Target, an archaeal small heat shock protein (SHSP) domain-containing protein: MAKTTKSELPEVLPEVCVNHDKEKYHIEIELPGVKKEDIDLEVGEDSLCIRAPREDAVYTACYSLAHSVDTGDVSARFDNGLLTVKAAFKHPIRVGVKIPIE

Starting binder, an 88-residue minibinder: GEVEIYVIDEDVKIPEEHKEEIERLFEEIKEVARKYGVTSVKVIIKKDKEIGFPFMIIIQRPPKDKEERDKLIKELKKLGEKILSLVQ

Backbone model:
């Protein structure tokens, strides 16, 4: 891919794995070739948006999330090309109780 | 180019009586995306027996304007919730 300017680099979708437990999302986004300082990560109540340039492409995506997020309880870690985001639910998921039959 | 992709987990079943409505909802998702200049959206619907991720809508090349992005995300979330209410 020929490079012209940063704003004209191809925009590509990163690989993502989304999991969660009762209290938070655990989201892993693969960003090979990206520097930590160049990652633009924004987490809203219903969304996660990422923009992360690399030498010859820009990773871009937004994710509409089923469970609302407490934006005051979000953490992110970037290591070895993997961005890991933990975003707490605004309302923890309640799990039904199995009733033993005697 | 333009790519319109949707994905439904193989454990998710579409009842025959809702198939046409779900197809209309996917078309509506495409129309909403086009309104905001987005040409590629992926819809992932999963069901978990206890704690799962019922749906996620992936927006490729989202609007750069934050207000437009937030509106698009909310409109798509509403449509995803409707689809989820119709699957098994």
């Amino acid at each position: 891919m020929a490079k012209t300017t940063k704003s004209e680099l191809p925009e590509v979708l990163p690989e993502v794995c989304v999991n969660h437990d009762k209290e938070k999302y655990h989201i892993e986004i693969e960003l090979p070739g990206v520097k930590k300082e160049d990652i633009d990560l924004e987490v809203g109540e219903d969304s996660l948006c990422i923009r992360a340039p690399r030498e010859d492409a820009v990773y871009t995506a937004c994710y509409s999330l089923a469970h609302s997020v407490d934006t005051g309880d979000v953490s992110a870690r970037f290591d070895n090309g993997l961005l890991t985001v933990k975003a707490a639910f605004k309302h923890p998921i309640r799990v039904g109780v199995k009733i033993p039959i005697e | 180019g333009e790519v319109e992709i949707y994905v439904i987990d193989e454990d998710v079943k579409i009842p025959e009586e809702h198939k046409e409505e779900i197809e209309r909802l996917f078309e509506e998702i495409k129309e909403v995306a086009r309104k905001y200049g987005v040409t590629s959206v992926k819809v992932i619907i999963k069901k978990d027996k206890e704690i799962g991720f019922p749906f996620m809508i992936i927006i490729q090349r989202p609007p750069k304007d934050k207000e437009e992005r937030d509106k698009l995300i909310k409109e798509l979330k509403k449509l995803g919730e409707k689809i989820l209410s119709l699957v098994q």

In the starting complex, the binder's third strand ran alongside a target strand, with binder I57 and I59 making backbone hydrogen bonds to target S64 and C62. Side chains along the binder strand reached target L13, V18, H20, Y63 and A66. The binder's second helix lay against target S47, C62 and S64 and formed salt bridges with target E42 and D46.

Every structure and binding outcome described here was computed, and none was measured. Each candidate was made from, and compared with, the best design up to that point, called the template. Mutations always refer to the binder.

## Candidate 1

P54D/I59V, both in the third strand, gave a predicted gain. P54 had rested against target A66, whereas D54 hydrogen-bonded to target Y25 and touched H67. V59 kept the backbone hydrogen bond and side-chain contact with target C62. Binder F55 picked up target L65, and binder R69 lost C62.

Proline lacks a backbone NH and fits poorly in most strands, so replacing it may have eased the strand while adding a polar partner for the target. Neither mutation was tested alone, however. Both were carried forward.

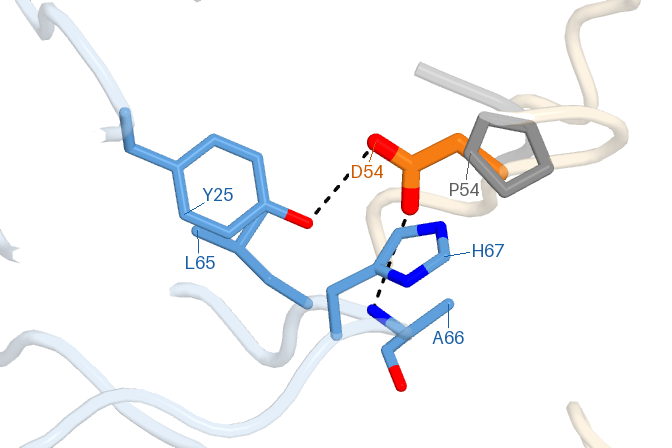
P54D near target Y25, L65, A66 and H67, with the old side chain gray, the new one orange and target residues blue. Dashes in these pictures mark polar contacts in a single prediction; a bond that most other predictions lack is treated as absent in the text.

## Candidate 2

With F55V/I57Y, also in the third strand, predicted binding was much weaker. F55 had lain against target L65 and A66 and shared a backbone hydrogen bond with A66, but the smaller V55 only grazed S64 and A66. Y57 retained the backbone bond to target S64 and added a side-chain contact there. Lost hydrophobic cover at 55 and extra bulk at 57 were both plausible causes, which this pair could not separate. Both were discarded.

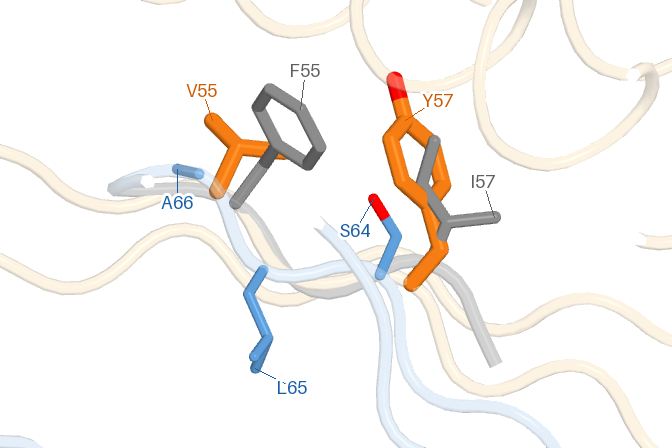
F55V/I57Y beside target S64, L65 and A66.

## Candidate 3

R69K, in the second helix, was inferior by the score. Like arginine, lysine formed a salt bridge with target E42, and it also touched C49 and C62, so the contacts did not explain the loss. Arginine's broad guanidinium group may engage the carboxylate better than a single amino group can. The template kept R69.

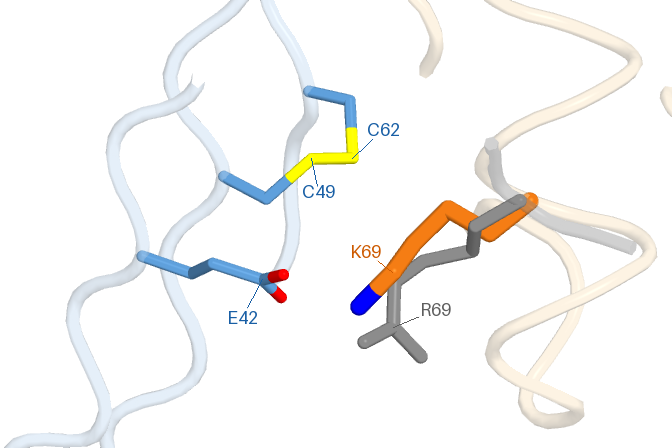
R69K with target E42, C49 and C62.

## Candidate 4

E50D, in the loop before the third strand, left predicted binding about the same. E50 had only brushed target H20 and I93, while the shorter D50 settled against target K22. Trading one peripheral contact for another at the same charge apparently mattered little, and the mutation was not kept.

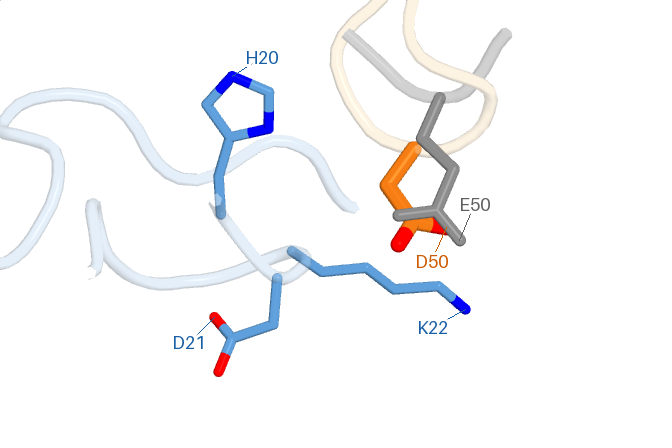
E50D near target H20, D21 and K22.

## Candidate 5

Predicted binding was stronger with I51Y, at the start of the third strand. I51 had contacted target H20, H67 and I93, with a backbone hydrogen bond to H67. Y51 gave up H67 and spread across H20, D21, K22 and I93. Binder D54 gained a hydrogen bond to target H20 as binder D48 lost its hold on that residue, and the backbone of binder I73 gained one to target S64.

A broad ring with a polar tip plausibly suits this patch, where charged loop residues sit near a hydrophobic one. This candidate became the template.

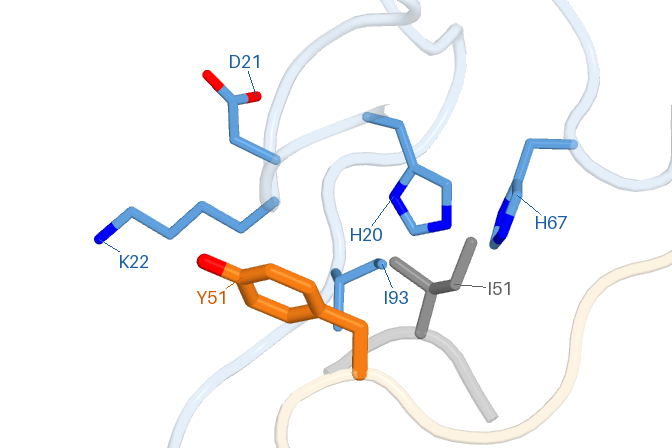
I51Y among target H20, D21, K22, H67 and I93.

## Candidate 6

I57Y, this time alone, produced a large predicted loss. The strand's backbone bond to target S64 survived, and the ring added a contact with that serine. Around it, binder F55 lost target L65, I73 lost its hydrogen bond to S64, and K77 lost A66.

The tyrosine probably crowded the place where the binder's strand and helix meet the target. It could have accounted for the loss in candidate 2, leaving the effect of F55V unknown. I57 stayed.

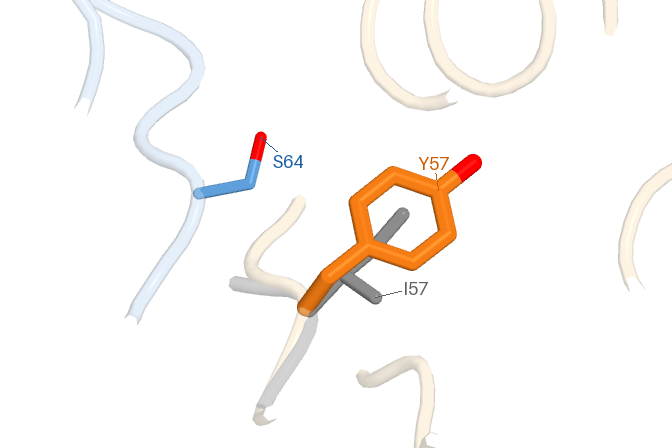
I57Y next to target S64.

## Candidate 7

I73Y, in the second helix, was far inferior by the score. I73 had fitted against target D46, S47 and S64, with its backbone hydrogen-bonded to S64. The tyrosine variant could not be placed reliably on the target, so its contacts could not be interpreted. A ring may simply be too large where the helix approaches the target this closely. The mutation was dropped.

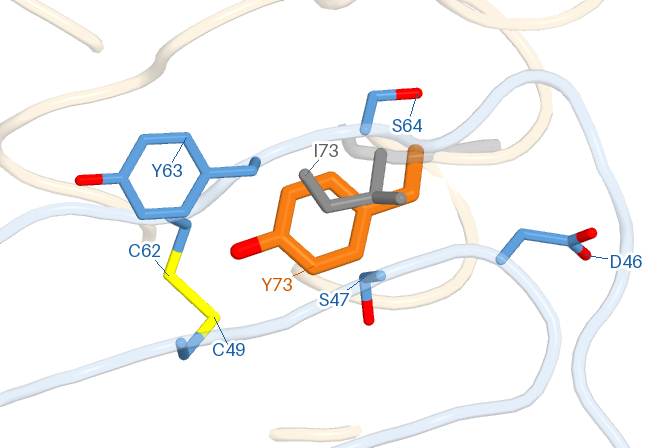
I73Y with target D46, S47, C62 and S64 among the surrounding residues.

## Candidate 8

F55M, in the third strand, weakened predicted binding. Where phenylalanine had covered target L65 and A66, methionine made only glancing contact with these and S64. Binder K46 also lost its hydrogen bond to the backbone of target V18, M56 lost L65, and I73 lost D46.

Like valine earlier, methionine failed to reproduce the ring's contacts, suggesting that this spot needs a broad, rigid surface as well as hydrophobicity. F55 was retained.

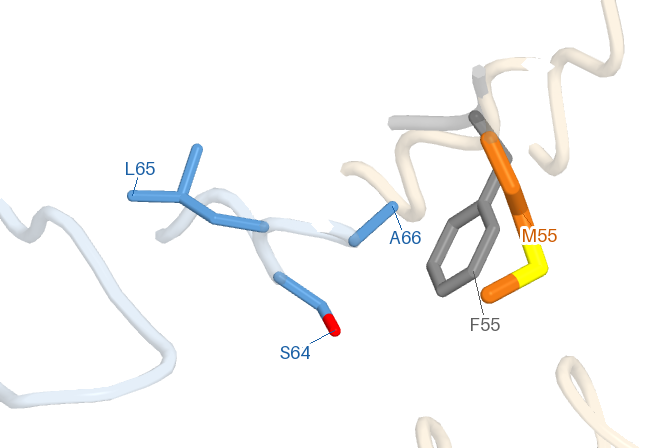
F55M beside target S64, L65 and A66.

## Candidate 9

The helix mutation I73V made no appreciable difference to predicted binding. Valine preserved the contacts with target D46, S47 and S64, including the hydrogen bond, and binder Y51 gained a hydrogen bond to the backbone of target K22. Read alongside I73Y, this suggested a site that tolerates a slightly smaller branched side chain but not a much larger one. The template was unchanged.

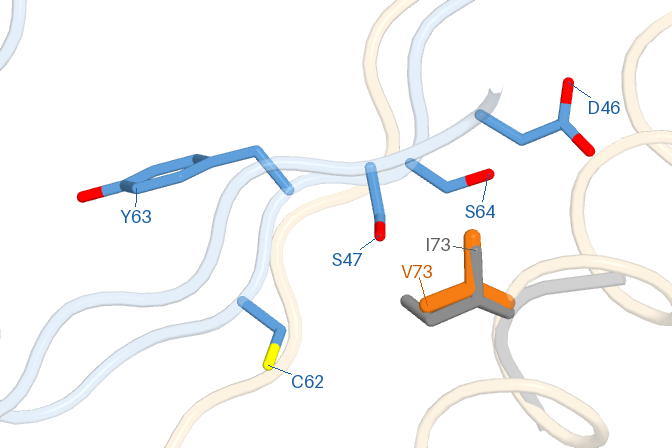
I73V near target D46, S47 and S64.

## Candidate 10

A large predicted loss followed D54Y/I58W in the third strand. Y54 gave up the aspartate's hydrogen bond to target H20, instead lying against V18 and H20 and bonding to the V18 backbone. W58 touched target L13 and Y63, as isoleucine had. Binder R61 gained a salt bridge with target E11, but F55 lost L65, V59 lost its side-chain contact with C62, and P62 lost A61.

The added bulk may have displaced the strand, since contacts were lost at widely spaced points. Neither mutation could be singled out, and neither was kept.

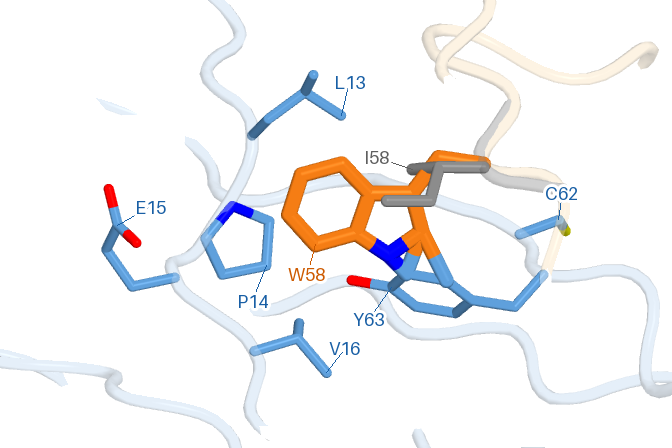
I58W near target L13, V16 and Y63.

## Candidate 11

Predicted binding fell with R69A in the second helix. Alanine removed the salt bridge to target E42 and made no lasting contact of its own. Since lysine had kept the bridge and also scored lower, positive charge alone seemed insufficient, and arginine's reach and hydrogen-bonding geometry probably mattered too. R69 remained.

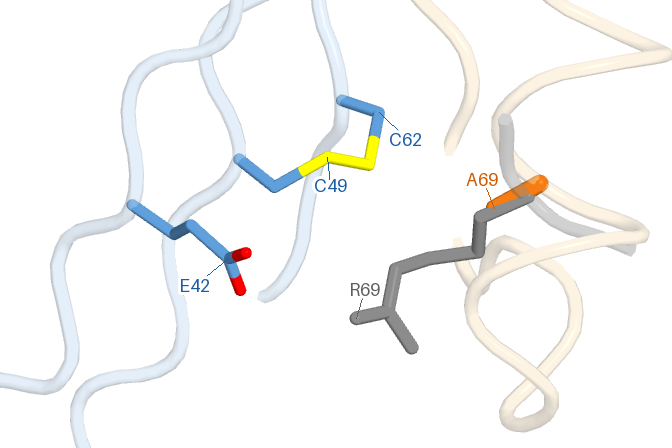
R69A with target E42, C49 and C62.

## Candidate 12

E81D, further along the second helix, scored about level with the template. Neither acidic side chain held a contact with the target. Binder I73 lost its hydrogen bond to target S64, and K77 lost its contacts with A66 and S68, so these interactions appeared dispensable in this setting. The mutation was not adopted.

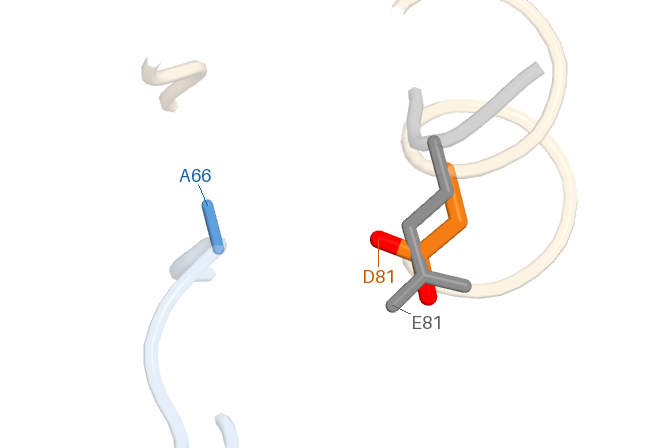
E81D with target A66.

## Candidate 13

M56L, in the middle of the third strand, was superior by the score. M56 had reached target V18, Y63 and L65, whereas L56 touched only V18 and Y63. Binder K77 also lost target A66, so new contacts could not explain the gain. Leucine is branched and less flexible than methionine, and may fit this hydrophobic patch more snugly with less freedom to lose on binding. L56 entered the template.

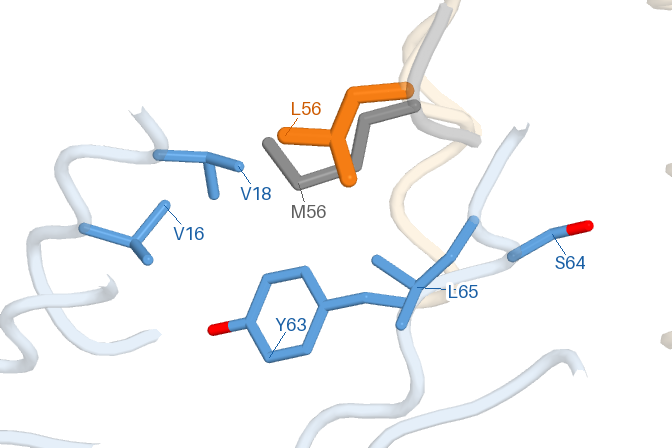
M56L against target V16, V18, Y63 and L65.

## Candidate 14

H18N/E67K, in the first and second helices respectively, was neutral for predicted binding. Neither position engaged the target before or after mutation. Even the charge reversal at 67, next to the salt-bridging binder K66, brought no new contact. The pair was set aside.

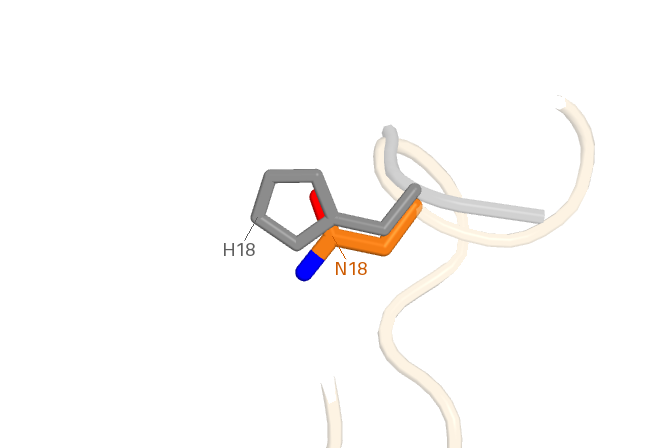
H18N, with no target residue close enough to be drawn.

## Candidate 15

Combining a loop mutation with that helix mutation, K13I/E67K gave neither a predicted gain nor a loss. Both positions stayed clear of the target, so the new hydrophobic side chain at 13 had no target surface to cover. Binder K42 lost its contact with target L13 at no evident cost. Neither mutation was carried forward.

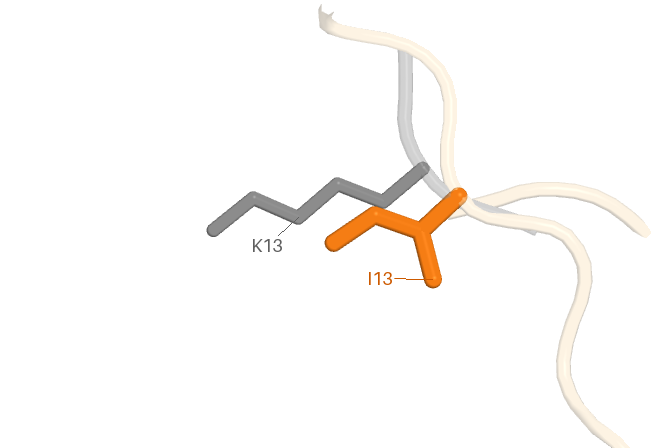
K13I, with no target residue near enough to appear.

## Candidate 16

Predicted binding held steady with R61K, in the loop after the third strand. Lysine lay against target E11 as arginine had, while binder K42 again lost target L13. Unlike R69, this arginine had no salt bridge in the template, which may be why the same substitution was tolerated here. R61 was left in place.

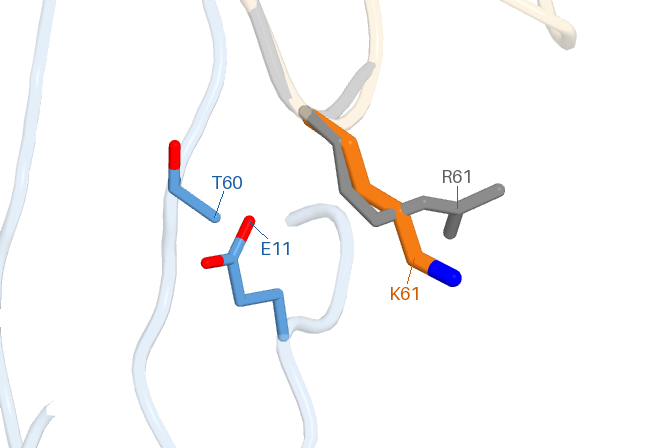
R61K near target E11 and T60.

## Final design

The best design was candidate 13, carrying I51Y/P54D/M56L/I59V. Its predicted binding was much stronger than that of the starting binder, and its interface was modelled with confidence.

Final sequence: GEVEIYVIDEDVKIPEEHKEEIERLFEEIKEVARKYGVTSVKVIIKKDKEYGFDFLIIVQRPPKDKEERDKLIKELKKLGEKILSLVQ

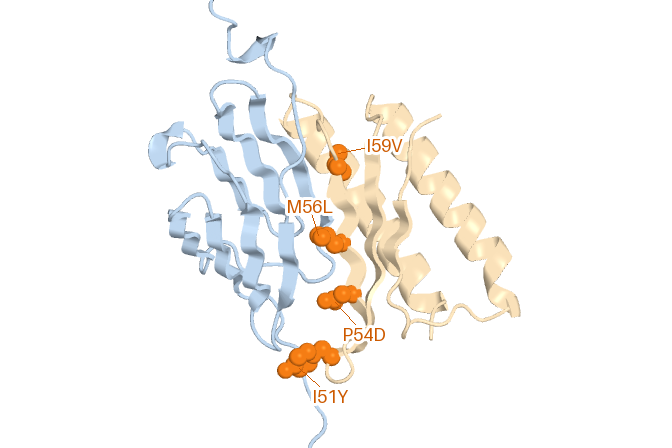
The final complex, with the target pale blue, the binder pale orange and the side chains that differ from the start shown as orange spheres.

## What the predictions favor

The predictions favor a binder strand that pairs with target C62 and S64 through the backbone of positions 59 and 57, flanked by well-fitted hydrophobic side chains. Phenylalanine at 55 covers target L65 and A66, leucine at 56 meets V18 and Y63, and isoleucine at 58 meets L13 and Y63. At the start of the strand, tyrosine at 51 spans target H20, D21, K22, I93 and V95. Aspartate at 54 hydrogen-bonds to H20, though its benefit was seen only together with valine at 59.

On the helix, they favor arginine at 69 facing target E42 and a compact branched residue, isoleucine or valine, at 73. Binder K66 and K77 form salt bridges with target E42 and D46, but were never varied.

The changes to avoid are tyrosine at 57 or 73, the bulky D54Y/I58W pair, methionine in place of F55, and lysine or alanine in place of R69. Conservative swaps at the rim and mutations away from the target made little predicted difference. Extra contacts were a poor guide by themselves, and the models appeared to favor side chains that fit without disturbing the paired strand or the helix beside it.